# Substitutions in a nanobody directed at a Kazal-like domain

The target was a Kazal-like domain-containing protein from a Marinimicrobia bacterium.

Target sequence: MKRLCLISILLFVFACDDEDKKNCIDESKISDEQCIEIYDPVCGCDEKTYSNYCFAEKAGVTEWTKGKCN

Starting nanobody (VHH) sequence: DVQLVESGGGLVQAGGSLRVSCAASGRTDSLAAMGWFRQAPGKEREFVAAINLPSGSTYYADSVKGRFTISRDSAKNTVYLQMNSLKPEDTAVYYCAASERYSLSYIRKESGYSYWGQGTQVTVSS

The predicted pose of the binder on its target:
């Protein structure tokens, strides 16, 4: 069950959820939109190389640097 | 290395407009994000605006939304902050910042940026 923090009347969610929301992949940002196919690689926080920023963001990656991963 | 030089600061009347610029030089092809912070006398430096350079996505502090616009030129080495409807509370030194890392979590935070300019003074008279 993904409900890590049981909802309680007084203490609900916020003490438990802040760390979980800093995950590399934000599922709400995953999309199937078409990206321009220019090679300008970025290294995502998931340690995967993406062809450009658009492919990383399309996969829901929330943090990246310019260049390929090592 | 990356060097940032701000320009365009000055004295302006309340209600007026001013555009400040930040020119980046050096290894600018590695930059993923640029932003503006400001520091009023006796206060901590605070976030103003930022832009994800490849995507063009922009981010604003609540206090400036609707009044300030961050943008970049087509060469992507210069970012601008257009400041409209200026208030005396906007008086501060404005600092340009840049990072080789884009991070949704840190785009609004000083710790998200590795390179800093020397600042340009903006003074809004009442």
């Amino acid at each position: 069950m993904k409900r890590l923090c049981l909802i309680s009347i007084l203490l609900f969610v916020f003490a438990c959820d802040d760390e979980d929301k800093k995950n590399c992949i934000d599922e709400s940002k995953i999309s199937d939109e078409q990206c321009i196919e220019i090679y300008d690689p970025v290294c995502g926080c998931d340690e995967k190389t993406y062809s450009n920023y658009c492919f990383a963001e399309k996969a829901g990656v929330t943090e990246w640097t310019k260049g390929k991963c090592n | 290395d990356v060097q940032l030089v701000e320009s365009g600061g000055g004295l302006v009347q309340a209600g007026g407009s001013l555009r400040v610029s930040c020119a980046a030089s050096g290894r600018t092809d590695s930059l993923a994000a640029m932003g503006w912070f400001r520091q009023a006398p006796g206060k901590e430096r605070e976030f103003v605006a930022a832009i994800n350079l490849p995507s063009g996505s922009t981010y604003y502090a609540d206090s400036v939304k609707g009044r300030f616009t961050i943008s970049r030129d087509s060469a992507k080495n210069t970012v601008y902050l257009q400041m409209n409807s200026l208030k005396p509370e906007d008086t501060a030194v404005y600092y340009c910042a840049a990072s080789e890392r884009y991070s949704l979590s840190y785009i609004r935070k000083e710790s998200g940026y590795s390179y800093w300019g020397q600042g340009t003074q903006v003074t809004v008279s009442s």

The site on the target comprised a strand from Glu63 to Lys66, the helical residues Lys29, Tyr53 and Glu57, and the loop residues Asp26 and Thr62. Numbering runs sequentially along each chain and follows no antibody scheme.

In the starting model, the binder's CDR3 loop lay along the strand, its CDR2 met the target's Tyr53, Glu57 and Trp64, and its CDR1 reached Trp64 and Lys66. All structures and effects on binding were computed, and none was measured. Each candidate carried substitutions in the running best, initially the starting nanobody, and was compared with it.

## Tyrosine 102 to phenylalanine and leucine 104 to glycine

Predicted binding after these CDR3 substitutions was weaker. The binder's Tyr102 had packed against the target's Thr62 and Trp64, and its Leu104 against Thr62, each also forming a backbone hydrogen bond. The candidate had no reliable pose. Either the lost hydroxyl or the flexibility of glycine could have been responsible.

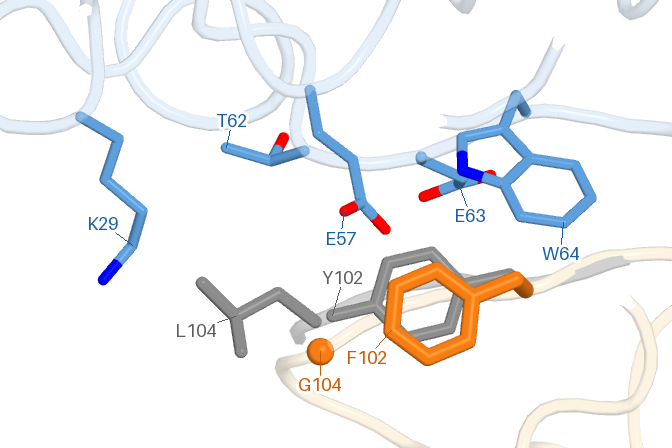
Tyrosine 102 to phenylalanine and leucine 104 to glycine near the target's Thr62 and Trp64, with old side chains gray, new ones orange and target residues blue. Dashes in these pictures mark polar contacts in a single prediction; the description keeps to bonds found in a majority of the models.

## Asparagine 52 to glutamate

Carrying Glu52 in CDR2, the binder was predicted to bind far worse than the running best. Asn52 had hydrogen-bonded to the target's Glu57. Glutamate replaced that hydrogen donor with a like charge, which plausibly explained why no convincing complex emerged.

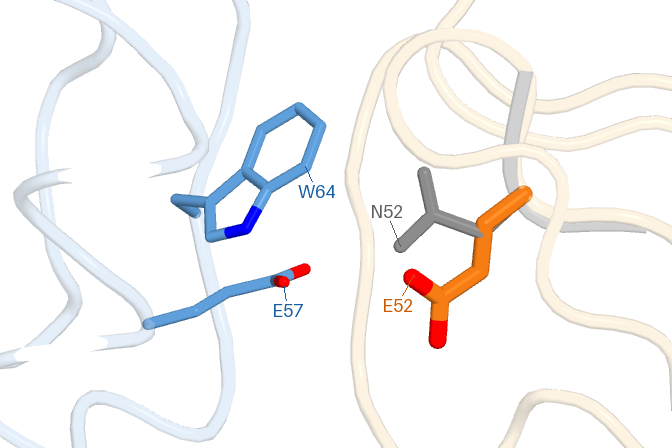
Asparagine 52 to glutamate, laid onto the earlier pose, with the target's Glu57 and Trp64.

## Serine 55 to isoleucine

Given Ile55 in CDR2, the binder was expected to bind far worse. Ser55 had rested against the target's Tyr53, and the candidate could not be placed with confidence. A larger, branched side chain may have fitted poorly beside the ring.

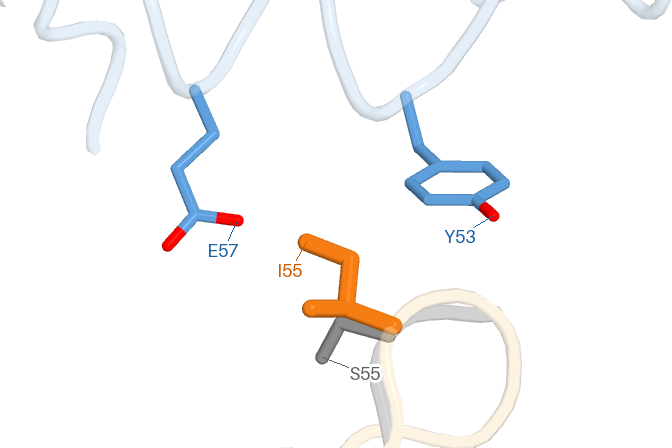
Serine 55 to isoleucine beside the target's Tyr53 and Glu57.

## Asparagine 52 to glutamine and leucine 104 to aspartate

Together, these substitutions strengthened the predicted interaction, and the candidate became the running best. The longer Gln52 kept the hydrogen bond to the target's Glu57 and also packed against Trp64. Asp104 preserved the packing and backbone bond to the target's Thr62 while adding a salt bridge to Lys29. Both gained a contact, so neither could be credited alone.

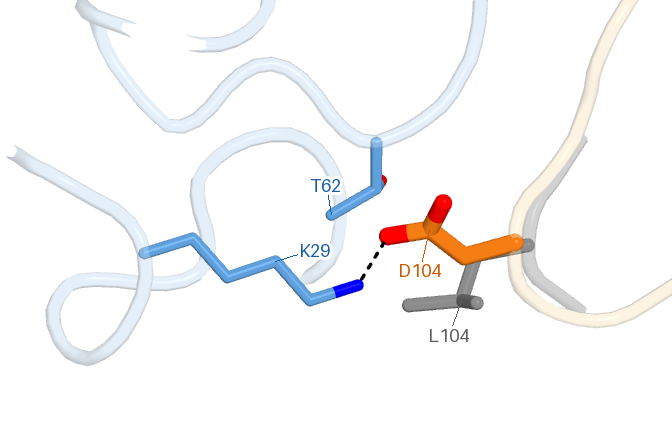
Leucine 104 to aspartate with the target's Lys29 and Thr62.

## Arginine 101 to serine

Modelled binding after this CDR3 substitution was far weaker. The binder's Arg101 had packed against the target's Glu63 and formed a salt bridge with it. Serine could not supply that charge, a possible reason why this candidate found no dependable pose.

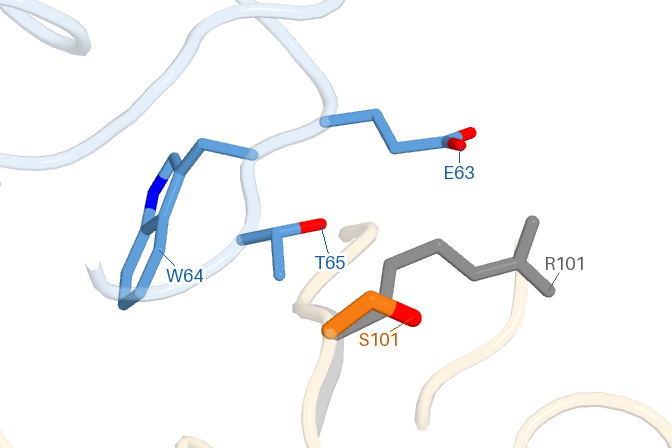
Arginine 101 to serine, laid onto the earlier pose, with the target's Glu63, Trp64 and Thr65.

## Glutamine 52 to arginine and proline 54 to valine

Carrying Arg52 and Val54, the binder was predicted to bind far worse, and its placement was uncertain. Gln52 had engaged the target's Glu57 and Trp64, while Pro54 had packed against Tyr53 and Trp64. Arginine could in principle pair with Glu57, but its bulk, or the loss of proline's rigidity, may have disturbed CDR2.

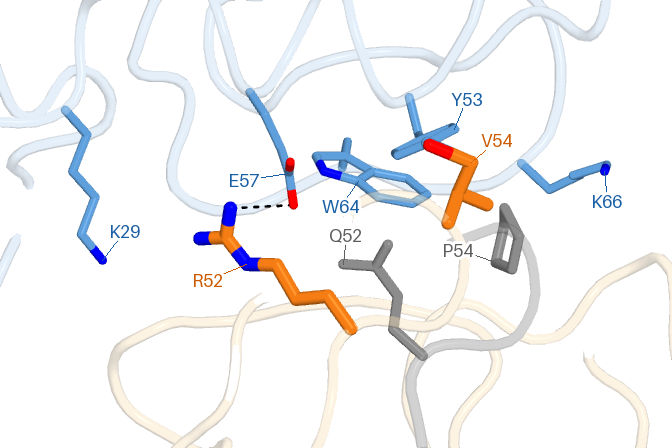
Glutamine 52 to arginine and proline 54 to valine near the target's Tyr53, Glu57 and Trp64.

## Proline 54 to phenylalanine and tyrosine 102 to asparagine

With Phe54 and Asn102, the binder was expected to bind far worse. Both original residues had packed against the target's Trp64, and no credible complex remained. Enlarging one partner of the indole ring while shrinking the other may have spoiled the fit.

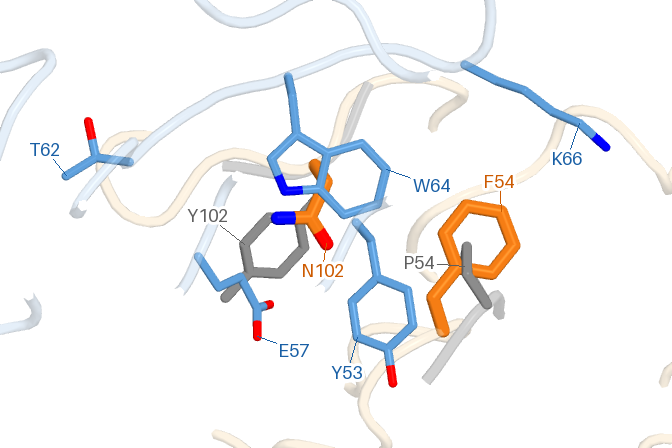
Proline 54 to phenylalanine and tyrosine 102 to asparagine around the target's Tyr53 and Trp64.

## Tyrosine 102 to proline and serine 103 to aspartate

These CDR3 substitutions greatly weakened the computed interaction and left the pose unresolved. Proline lacks an amide hydrogen, so it may have broken the backbone pairing of Tyr102 with the target's Trp64. Aspartate also brought a negative charge to where Ser103 had touched the target's Glu63.

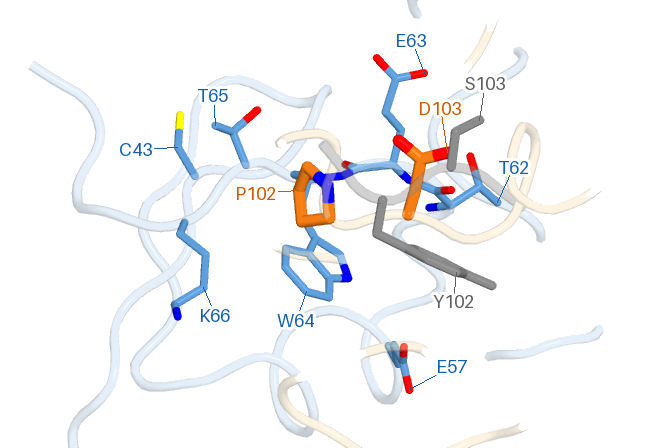
Tyrosine 102 to proline and serine 103 to aspartate, laid onto the earlier pose, with the target's Thr62, Glu63 and Trp64.

## Leucine 31 to tyrosine and serine 103 to tyrosine

Predicted binding after these substitutions was far weaker, with no trustworthy pose. Leu31, in CDR1, had only grazed the target's Lys66, whereas Ser103 had sat against Glu63. Crowding at position 103 was a possible cause, although this candidate could not separate the two.

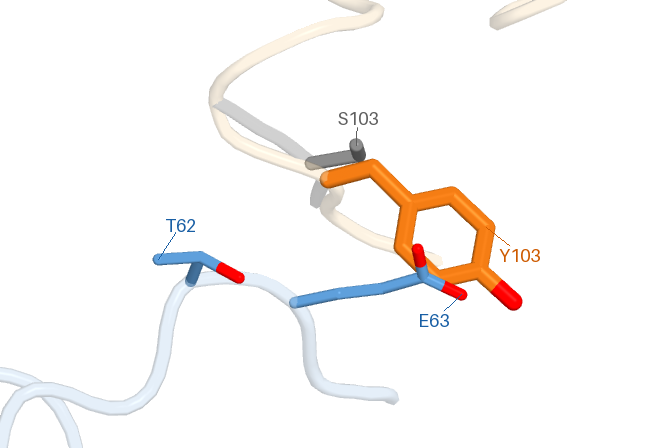
Serine 103 to tyrosine, laid onto the earlier pose, with the target's Thr62 and Glu63.

## Arginine 101 to isoleucine and aspartate 104 to glycine

Carrying Ile101 and Gly104, the binder was modelled as binding far worse and had no settled position. The original side chains had formed salt bridges to the target's Glu63 and Lys29, respectively. Removing both charges at once may have left CDR3 poorly anchored.

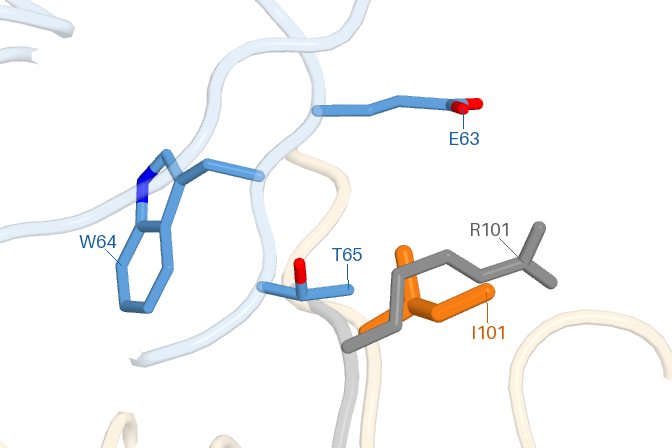
Arginine 101 to isoleucine with the target's Glu63, Trp64 and Thr65.

## Alanine 33 to valine

Given Val33 in CDR1, the binder was expected to bind better, and this candidate became the running best. Neither alanine nor valine made a lasting contact with the target, so the contacts did not explain the gain. Valine may have steadied the loops from within the nanobody.

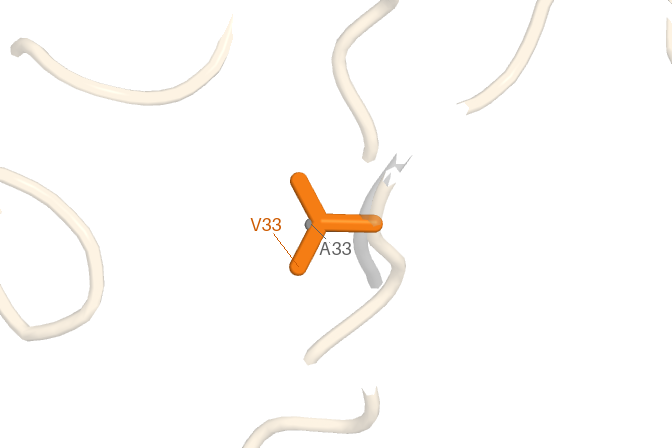
Alanine 33 to valine, with no target residue close enough to be drawn.

## Leucine 31 to aspartate and proline 54 to phenylalanine

This pair greatly weakened the predicted interaction, and no reliable complex was found. Aspartate might have complemented the target's Lys66, which Leu31 had scarcely reached. Phenylalanine, however, again displaced the compact proline from the target's Tyr53 and Trp64, making it the likelier but unproven cause.

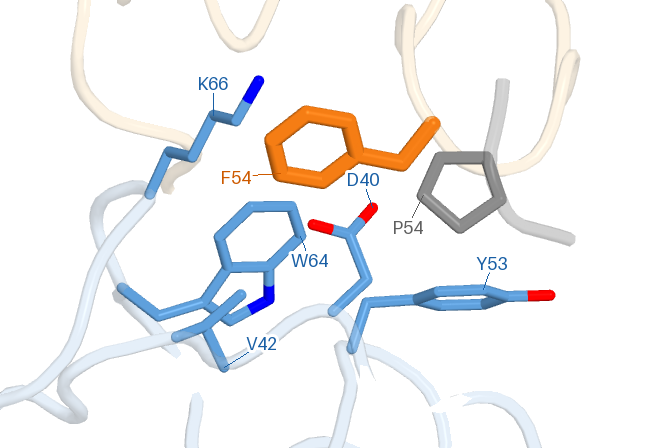
Proline 54 to phenylalanine with the target's Tyr53, Trp64 and Lys66.

## Tyrosine 102 to arginine

Computed binding after this substitution was far weaker, and the pose was indeterminate. The binder's Tyr102 had both packed against the target's Trp64 and paired with its backbone. Arginine could still offer the same backbone groups, which suggested that the tyrosine side chain itself mattered.

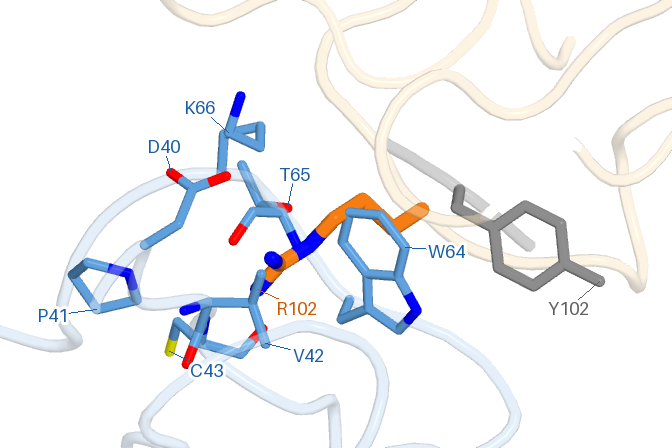
Tyrosine 102 to arginine, laid onto the earlier pose, with the target's Val42, Cys43 and Trp64.

## Glutamine 52 to glutamate and serine 55 to asparagine

Carrying Glu52 and Asn55, the binder was predicted to bind far worse and could not be positioned reliably. Gln52 had hydrogen-bonded to the target's Glu57, and Ser55 had touched Tyr53. Glu52 had already been unfavorable alone, so charge repulsion may have sufficed, leaving the effect of Asn55 unknown.

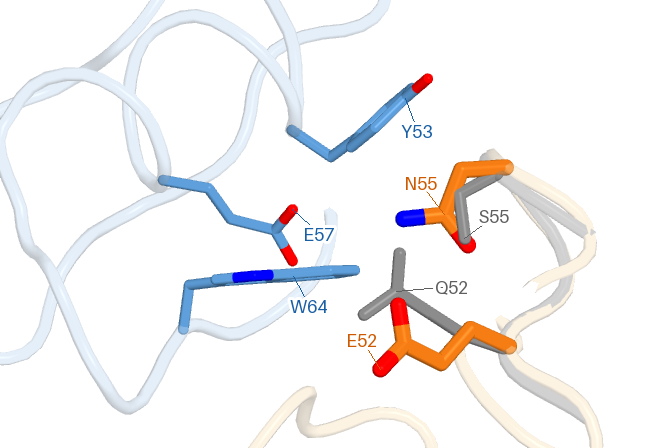
Glutamine 52 to glutamate and serine 55 to asparagine, laid onto the earlier pose, with the target's Tyr53, Glu57 and Trp64.

## Serine 103 to tyrosine

Given Tyr103 alone, the binder was expected to bind far worse. No convincing pose replaced the one in which Ser103 had met the target's Glu63. This isolated half of an earlier pair and suggested that there was little room for a ring beside the strand.

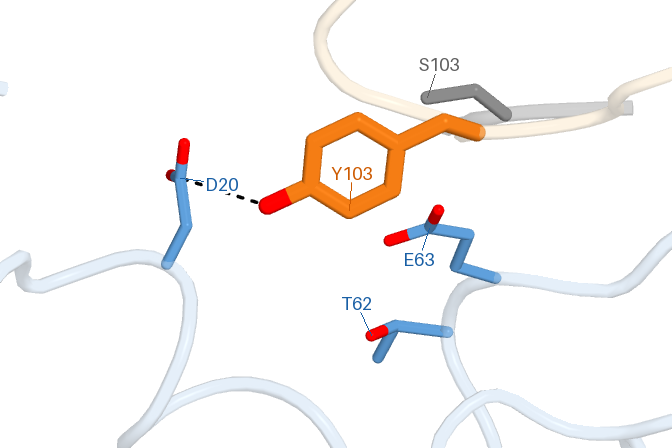
Serine 103 to tyrosine with the target's Asp20, Thr62 and Glu63.

## Serine 55 to glutamate

This substitution greatly weakened the modelled interaction, leaving no secure placement. Where the small, neutral Ser55 had touched the target's Tyr53, glutamate added both length and a negative charge, perhaps too near the target's Glu57.

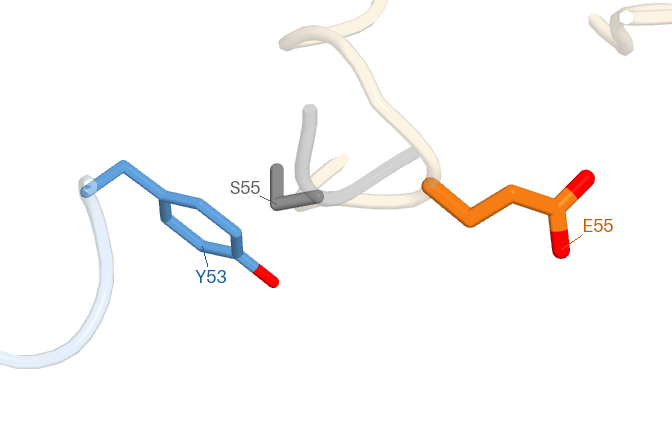
Serine 55 to glutamate beside the target's Tyr53.

## Leucine 31 to tyrosine and serine 55 to glutamine

Predicted binding after these substitutions was weaker. Like leucine, Tyr31 only brushed the target's Lys66. Gln55 kept the packing on Tyr53 and gained a hydrogen bond to Glu57, but the binder's Gln52 lost its own bond to that glutamate. In CDR1, Asp29 lost its backbone bond to the target's Lys66, and Ala32 shifted from Trp64 to Lys66. The new contacts apparently did not compensate for those lost.

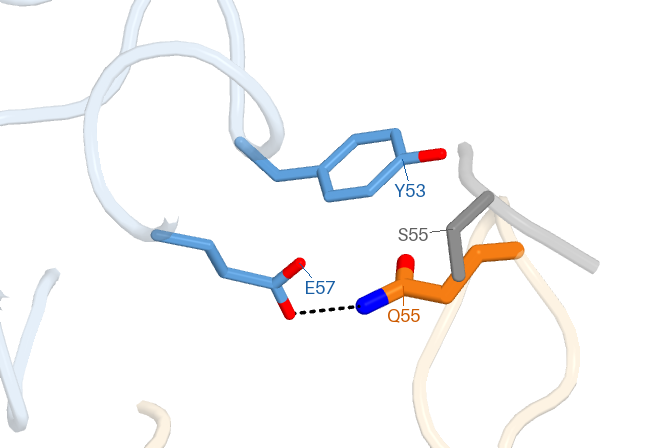
Serine 55 to glutamine with the target's Tyr53 and Glu57.

## Arginine 101 to serine alongside valine 33

Carrying Ser101, the binder was now predicted to bind better, and the candidate became the running best. Arginine's salt bridge and packing with the target's Glu63 gave way to a hydrogen bond and packing with Thr65, although the binder's Asp104 came near the like-charged Asp26 of the target.

The earlier, much poorer Ser101 candidate had differed only in lacking Val33. Valine may have supported a loop arrangement that suited serine, but the contacts did not explain the reversal, and variability in the predictions could also have contributed.

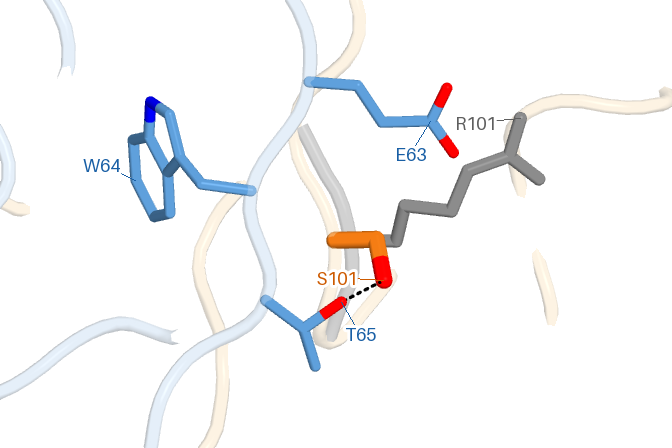
Arginine 101 to serine with the target's Glu63, Trp64 and Thr65.

## The resulting design and the preferences of the site

The best design overall combined alanine 33 to valine, asparagine 52 to glutamine, arginine 101 to serine and leucine 104 to aspartate. It was predicted to bind far better than the starting nanobody, through a confidently modelled interface.

Final sequence: DVQLVESGGGLVQAGGSLRVSCAASGRTDSLAVMGWFRQAPGKEREFVAAIQLPSGSTYYADSVKGRFTISRDSAKNTVYLQMNSLKPEDTAVYYCAASESYSDSYIRKESGYSYWGQGTQVTVSS

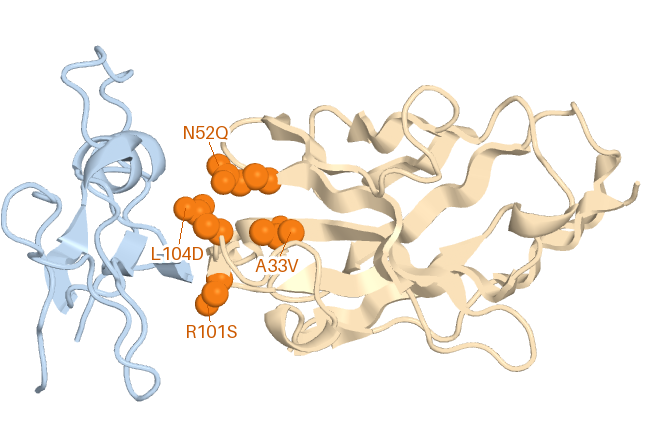
The final complex, with the target pale blue, the binder pale orange and side chains differing from the start as orange spheres.

The predictions favored a CDR3 paired backbone to backbone with the target, with the binder's Glu100, Tyr102 and Asp104 meeting Lys66, Trp64 and Thr62, respectively. Along this loop they preferred tyrosine at 102, a small neutral residue at 103 and, in combination with Gln52, an acid at 104 facing the target's Lys29. Serine at 101 was favored only alongside Val33.

In CDR2, they favored a neutral amide at 52 for the target's Glu57, proline at 54 against Tyr53 and Trp64, and a small serine at 55. CDR1 contributed Ala32 against the target's Trp64 and the backbone of Asp29 bonded to Lys66.

The clearest things to avoid, by prediction, were glutamate at 52 or 55, isoleucine at 55, arginine at 102 and tyrosine at 103. Replacing Pro54 or placing glycine at 104 also fared poorly, although these were tested only alongside other substitutions.